# Antibody Fv mutants against a Parasphingorhabdus VOC family protein

Target, a VOC family protein from Parasphingorhabdus: MITGLHHVQLAMPEAGEEQAREFYSELLDIPERTKPATLQANGGCWFEKEQVRVHLGIERDFRPAKKAHPAFQASDFHNLMEKLKNAGYRIQSAEPVDHHSRFFVNDPFGNRIEFINAESEF

Starting Fv, with VH and VL each numbered sequentially: VH: EVQLVQSGAEVKKPGASVKVSCKASGYTSYGQSIHWVRQAPGQGLEWIGGINPSYGTEFYRRKFQGRVTMTADTSTSTVYMELSSLRSEDTAVYYCARLDLRQRKFEYWGQGTLVTVSS VL: DVQVTQSPSSLSASVGDRVTITCRSSESVQNRRGRNYFSWYLHKPGKAPQLLIYEASKRASGVPDRFSGSGSGTDFTLTISSLQPEDFATYYCQQNRFNRATFGQGTKVEIK

Modelled complex:
């Protein structure tokens, strides 16, 4: 039986690693994990913190999906939103889900990312 | 050879909108975006925002969010900046510039577009 | 918001003078790998800005070697070792860490 989500694989264009580090590690505070040596030739970056695992793989002819996206639960939700605004990202608000506020941001490559307030609004 | 050619000067009344174009004669690829920087009379340079035409990713200075929209038409290699709810302090020369995202430099600039907002 | 403070706001100089302009960023522009996203531009009335220095110390293509940049983190310096007639202009520093830019207020270099 499936017991959980192990990781999310996203894609980016060639040479996108520094932009991925800025967004996922510096802004989202998900530390980069060094890939196993046997996988380093593929390029890309892994970002892992506790149960949160986000992998960015290089995709030739990369194009971002317009609808498909991961959703992250966020603590300190309003501070995260302000941090992203201050870094220049456009925040797209959306209707709450199950009494949890949420917003969307596109990462540097155009990948759509959802953030859901871990705390219930009521 | 990269050239950025902007649309001509505009005169607008307060409350109106202006749409300025920037046509690139080179190609937009991954790692490059078109940004807008303005200079009001007697003032310094002020960054407004940018767009990556290939991915449609947009970035805006916080003070302009809600008043500025950037779009791209890749078939004509043209980027547009629309600024709404114009005020007299929006009178400025508006430049487009191409940003190399890897080196974070504005190496290529348009010639500038004067937008005058007066009642 | 990252603020960039540039000084002096203006200066008078003669051809051949050494000119130094400084900038301070309210936040570090250095990424975790040691790269400084900091640039210097020259701007003359009626012309588009011209890139001089990027990544704190690298000269843009075609920029004479009398222009040099230095500094890291929050403090940066542009030096013109021997001012030429074409160098009388307004100079701007700029941080560009993350996906946004902040310009300094400018330094007007005028002929004495």
């Amino acid at each position: 039986m499936i017991t959980g989500l192990h990781h999310v694989q996203l894609a980016m264009p060639e040479a996108g690693e520094e932009q991925a580090r800025e967004f996922y590690s510096e802004l989202l505070d998900i530390p980069e994990r060094t890939k196993p040596a046997t996988l380093q030739a593929n390029g890309g970056c892994w970002f892992e913190k506790e149960q949160v695992r986000v992998h960015l793989g290089i995709e030739r002819d990369f194009r971002p999906a317009k609808k498909a996206h991961p959703a992250f639960q966020a603590s300190d939700f309003h501070n995260l939103m302000e941090k992203l605004k201050n870094a220049g990202y456009r925040i797209q608000s959306a209707e709450p889900v199950d009494h949890h506020s949420r917003f969307f941001v596109n990462d540097p490559f155009g990948n759509r990312i959802e953030f859901i307030n871990a705390e219930s609004e009521f | 050879e990269v050239q950025l050619v902007q649309s001509g000067a505009e005169v607008k009344k307060p409350g109106a909108s202006v749409k300025v174009s920037c046509k690139a004669s080179g190609y937009t690829s991954y790692g490059q975006s078109i940004h807008w920087v303005r200079q009001a009379p007697g003032q310094g340079l002020e960054w407004i925002g940018g767009i990556n035409p290939s991915y449609g990713t947009e970035f805006y200075r916080r003070k302009f969010q809600g008043r500025v929209t950037m779009t791209a038409d890749t078939s004509t290699s043209t980027v547009y900046m629309e600024l709404s709810s114009l005020r007299s302090e929006d009178t400025a020369v508006y430049y487009c510039a191409r940003l190399d995202l890897r080196q974070r430099k504005f190496e290529y600039w348009g010639q500038g577009t004067l937008v005058t907002v007066s009642s | 918001d990252v603020q960039v403070t540039q000084s002096p706001s203006s200066l008078s100089a003669s051809v051949g003078d050494r000119v130094t302009i400084t900038c301070r960023s309210s936040e570090s522009v250095q990424n975790r790998r040691g790269r400084n996203y900091f640039s210097w531009y020259l701007h003359k009335p009626g012309k588009a800005p011209q890139l001089l220095i990027y990544e704190a110390s690298k000269r843009a293509s075609g920029v004479p070697d009398r222009f040099s940049g230095s500094g890291s983190g929050t403090d940066f310096t542009l030096t013109i070792s021997s001012l030429q007639p074409e160098d009388f202009a307004t100079y701007y520093c700029q941080q560009n860490r993350f996906n946004r830019a902040t310009f300094g207020q400018g330094t007007k270099v005028e002929i004495k």

All structures and effects on binding were predicted by a model, and none was measured.

## VH T57 to F, E58 to D, R102 to V; VL Y37 to I

Changing VH T to F at position 57, E to D at 58 and R to V at 102, with VL Y to I at 37, made binding far less likely by the model. No reliable pose emerged. Originally, VH T57 had hydrogen-bonded to the target G110 backbone and VH E58 had formed a salt bridge with target R90, while the other two residues were peripheral. The starting design remained the reference.

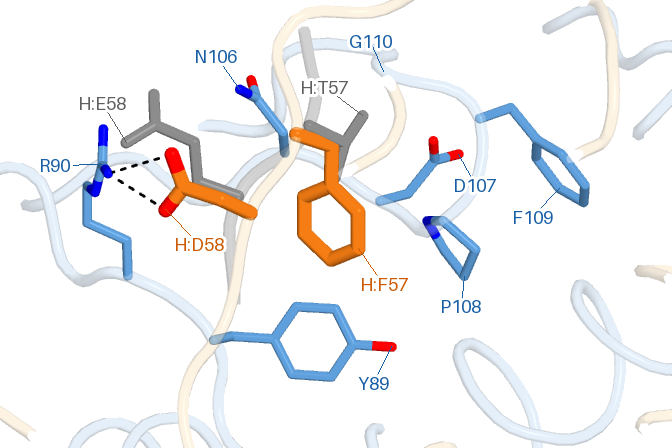
VH T57 to F and E58 to D near target R90 and G110, with old side chains gray, new ones orange and target residues blue. In every panel, a dashed line is a polar contact in that particular model; a bond that most other predictions lack is treated as absent in the text.

## VL N to M at position 99

With VL N to M at position 99, the model rated the mutant more likely to bind. Asparagine had only grazed target Y89, whereas methionine packed against it and made a backbone hydrogen bond with target A87. The longer, nonpolar side chain probably suited the aromatic ring. Elsewhere, VL F98 gained packing on target A87, although VH T57 lost its hydrogen bond. This mutant became the reference.

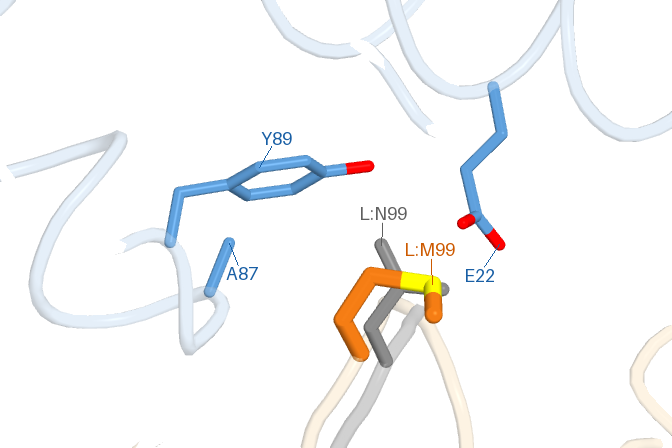
VL N99 to M beside target A87 and Y89.

## VH Y55 to M, R104 to N; VL R33 to Y, F98 to N

Predicted binding became far less likely with VH Y to M at position 55 and R to N at 104, plus VL R to Y at 33 and F to N at 98. The mutant could not be placed reliably. It lacked two arginines that had paired with target E22 and E18, and two rings that had covered nonpolar residues including target F62 and L27. These losses could not be separated.

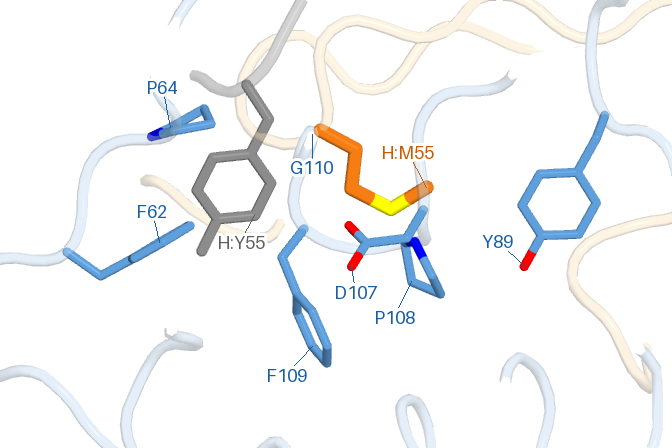
VH Y55 to M, overlaid on the reference pose, near target F62, P64 and F109.

## VL F to Y at position 98

VL F to Y at position 98 left the mutant far less likely to bind, by the model. Phenylalanine had packed against target E22, L27 and A87. Tyrosine hydrogen-bonded to target E26 but lost the L27 and A87 contacts, and VL M99 lost its backbone bond. In this background, the hydroxyl may have drawn the ring out of its nonpolar site.

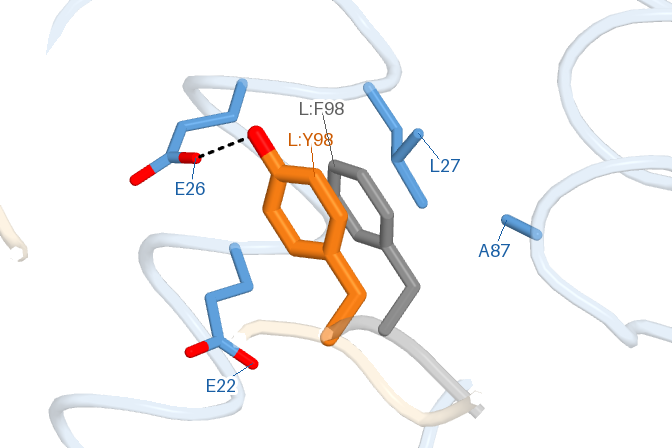
VL F98 to Y among target E22, E26, L27 and A87.

## VH R to L at position 102

The model found binding about equally likely after VH R to L at position 102. Both residues only skimmed target A15 and Q19, which suggested that the charge contributed little. The reference was kept.

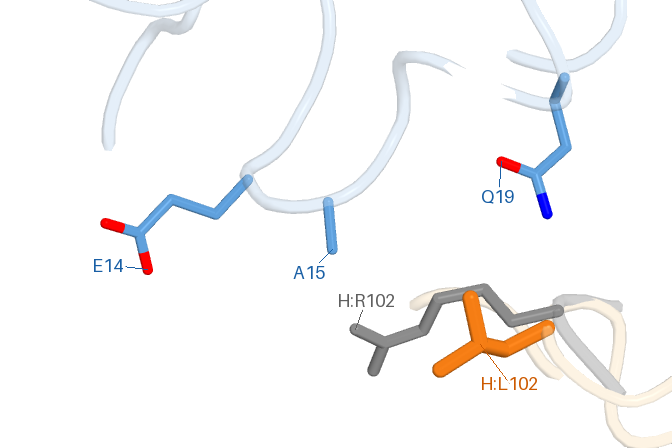
VH R102 to L near target E14, A15 and Q19.

## VL F to S at position 98

Mutating VL F to S at position 98 made binding far less likely in the model. No dependable pose was found. Small, polar serine presumably could not fill the ring's space against target E22, L27 and A87.

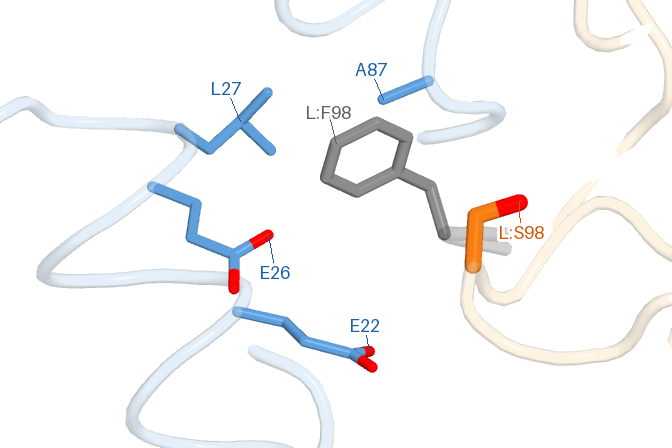
VL F98 to S near target E22, L27 and A87.

## VH S33 to D, S54 to Y, R104 to K; VL R32 to L

A mutant combining VH S to D at position 33, S to Y at 54 and R to K at 104 with VL R to L at 32 was more likely to bind, by the model. VH Y54 packed against and hydrogen-bonded to target R63, where serine had made no lasting contact. VH K104 preserved the salt bridge with target E22, and VH position 33 still lacked a stable contact. VL L32 kept the packing on target E26 and traded a hydrogen bond to target S25 for one from its backbone to E26. No mutation could be credited alone, and all four entered the reference.

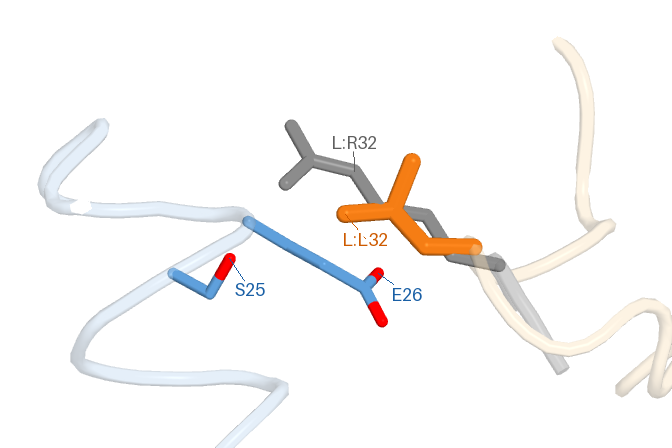
VL R32 to L beside target S25 and E26.

## VH Y54 to W, T57 to Y, F59 to H; VL N31 to R

The model judged binding far less likely for VH Y to W at position 54, T to Y at 57 and F to H at 59, with VL N to R at 31. In the reference, VH Y54 had engaged target R63, VH F59 had rested on target G88 and Y89, and VL N31 had hydrogen-bonded to target E18. Added bulk may have crowded the interface, but without a trustworthy pose the cause stayed open.

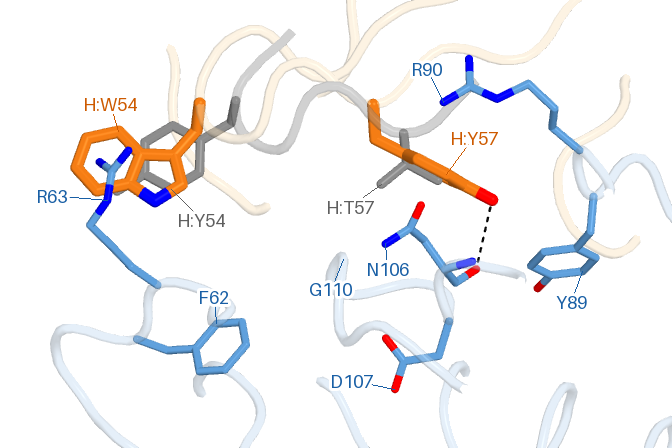
VH T57 to Y and Y54 to W near target R63, N106 and G110.

## VL L32 to N, R97 to E, F98 to I, R100 to A

In VL, L to N at position 32, R to E at 97, F to I at 98 and R to A at 100 together made predicted binding far less likely. The pose was unresolved. The first three positions had all contacted target E26, and the fourth had contacted target N86 and A87. Reversing the charge of VL R97 plausibly turned its salt bridge into repulsion, though this was not isolated.

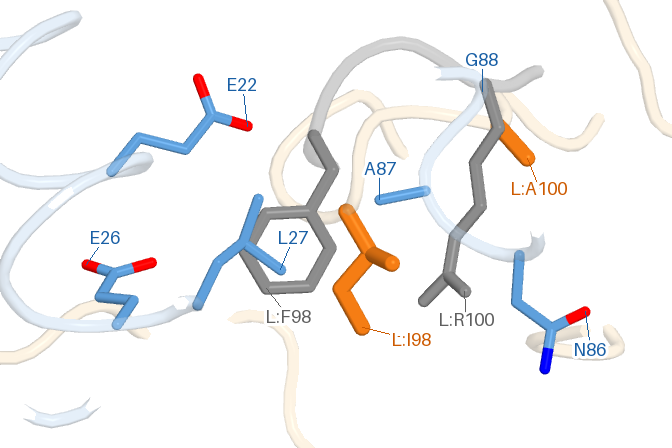
VL F98 to I and R100 to A near target E26, L27, N86 and A87.

## VH D33 to S, T57 to S, E58 to T; VL R100 to L

VH D to S at position 33, T to S at 57 and E to T at 58, with VL R to L at 100, gave a mutant far less likely to bind by the model. VH T58 offered target R90 only a hydrogen bond in place of a salt bridge and packing. VL L100 lost the bond to the target N86 backbone but gained one to target A87. VH positions 33 and 57 made little or no contact either way. The missing charge pair was one possible cause.

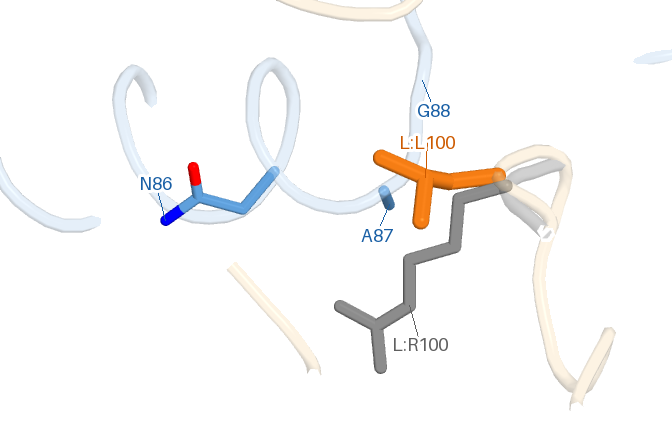
VL R100 to L beside target N86, A87 and G88.

## VL F to Y at position 98, revisited

On the updated reference, VL F to Y at position 98 left the modelled likelihood of binding about unchanged. This time tyrosine kept the packing on target L27 and A87 and the backbone hydrogen bond to target E22. The contrast with the earlier mutant suggested that ring placement mattered more than the hydroxyl itself. Phenylalanine was retained.

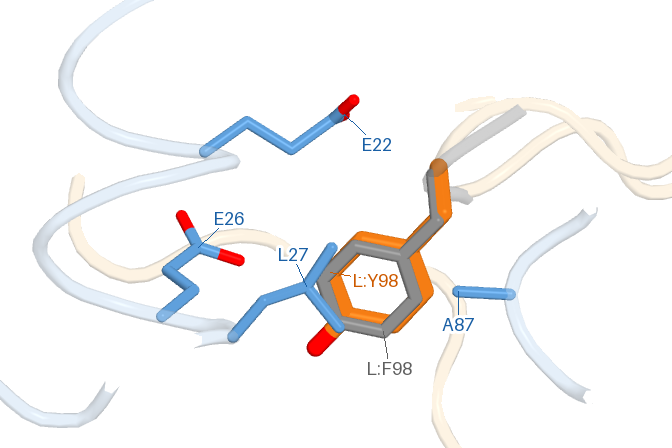
VL F98 to Y with target E22, E26, L27 and A87.

## VH Y to S at position 30

After VH Y to S at position 30, the mutant was predicted to be about as likely to bind as the reference. Packing on target P13 and a hydrogen bond to the target E14 backbone disappeared, while VH Y54 gained a backbone bond to target R63. The lost contacts were perhaps dispensable or compensated. The mutation was not kept.

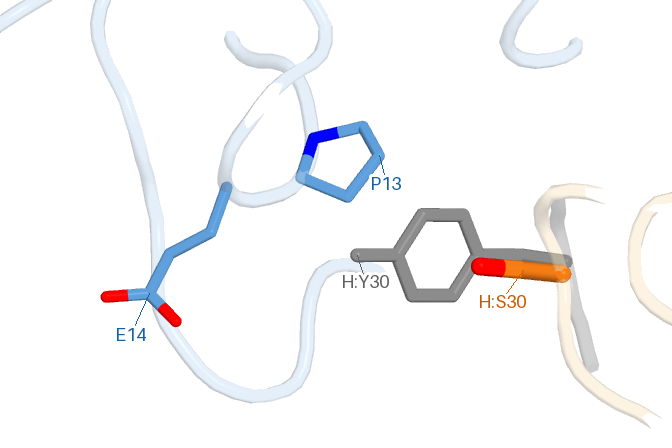
VH Y30 to S near target P13 and E14.

## VH Y54 to H; VL L32 to I, R33 to Y, R97 to E

Binding was far less likely, by the model, with VH Y to H at position 54 and VL L to I at 32, R to Y at 33 and R to E at 97. No credible pose resulted. The arginines had formed salt bridges with target E18 and E26, so a poorer charge match to this acidic helix was a reasonable, unproven explanation.

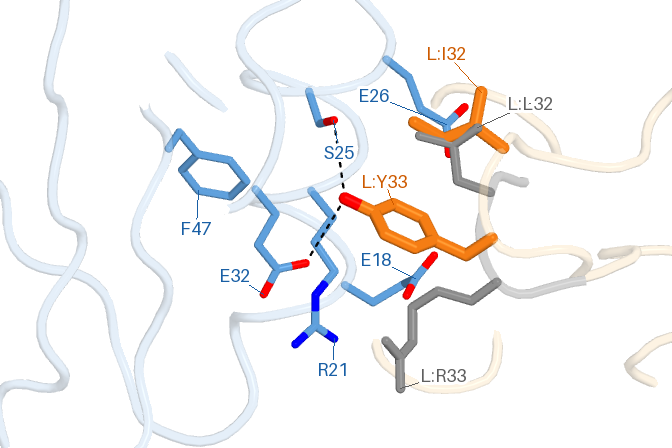
VL R33 to Y and L32 to I near target E18, R21 and E26.

## VH Y to F at position 54

VH Y to F at position 54 scarcely altered the predicted likelihood of binding. Tyrosine had packed against and hydrogen-bonded to target R63, which phenylalanine only brushed. Those contacts therefore appeared nonessential. The reference kept tyrosine.

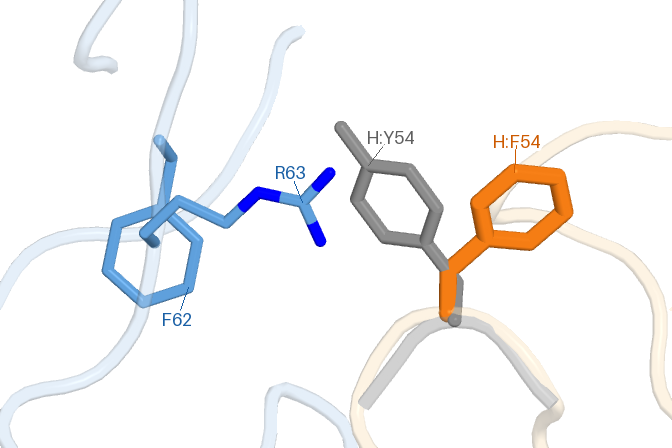
VH Y54 to F beside target F62 and R63.

## VH T to V at position 57

By the model, VH T to V at position 57 made the mutant more likely to bind. Threonine had lain loosely near target N106, D107 and G110. Valine packed on N106, and VH Y54 gained a backbone hydrogen bond to target R63. Replacing a hydroxyl that no longer bonded to the target with a methyl probably improved packing at similar size. This mutant became the reference.

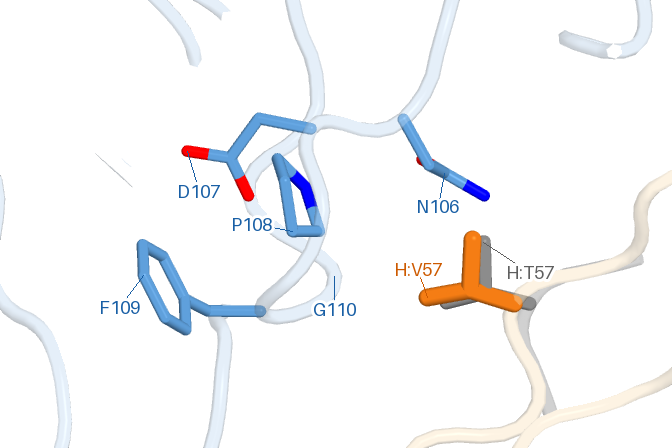
VH T57 to V near target N106, D107 and G110.

## VH Y to L at position 55

The mutant with VH Y to L at position 55 was less likely to bind, according to the model. Leucine kept contact with target P13, F62 and F109 but missed P64, and nearby VH V57 and E58 lost packing. The broader ring apparently covered this nonpolar patch better.

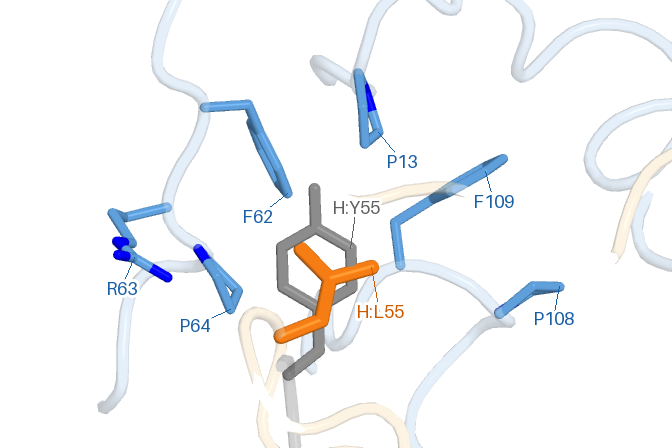
VH Y55 to L among target P13, F62, P64 and F109.

## The final design and what the predictions favored

The best design carried VH D33, Y54, V57 and K104 with VL L32 and M99, and by the model it was far more likely to bind than the start.

Final Fv: VH: EVQLVQSGAEVKKPGASVKVSCKASGYTSYGQDIHWVRQAPGQGLEWIGGINPYYGVEFYRRKFQGRVTMTADTSTSTVYMELSSLRSEDTAVYYCARLDLRQKKFEYWGQGTLVTVSS VL: DVQVTQSPSSLSASVGDRVTITCRSSESVQNLRGRNYFSWYLHKPGKAPQLLIYEASKRASGVPDRFSGSGSGTDFTLTISSLQPEDFATYYCQQNRFMRATFGQGTKVEIK

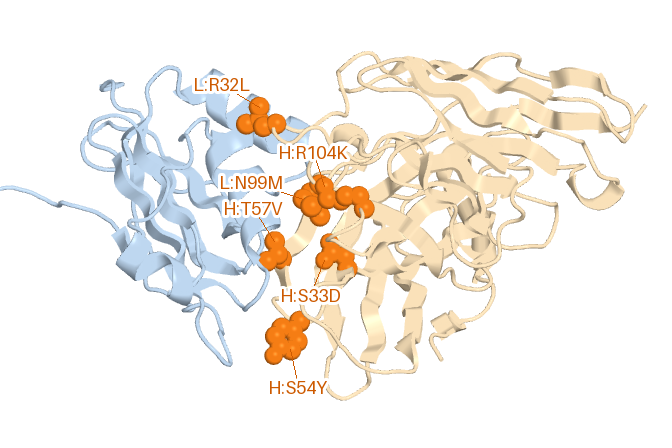
The final complex, with the target pale blue, the binder pale orange and mutated side chains as orange spheres.

The predictions favored well-fitted nonpolar packing: tyrosine at VH 55 across target P13, F62, P64 and F109, valine at VH 57 against target N106, an aromatic ring at VL 98 on target L27 and A87, and methionine at VL 99 on target Y89. Combined mutants suggested, less directly, keeping positive residues at VL 33, VH 104 and VL 97 opposite target E18, E22 and E26, and glutamate at VH 58 opposite target R90.

VH positions 30, 54 and 102 tolerated the single mutations tried. The predictions disfavored removing the ring at VH 55 or VL 98, and every combination that removed one of those salt bridges. At VL 98, phenylalanine was safer than tyrosine, whose effect depended on the background.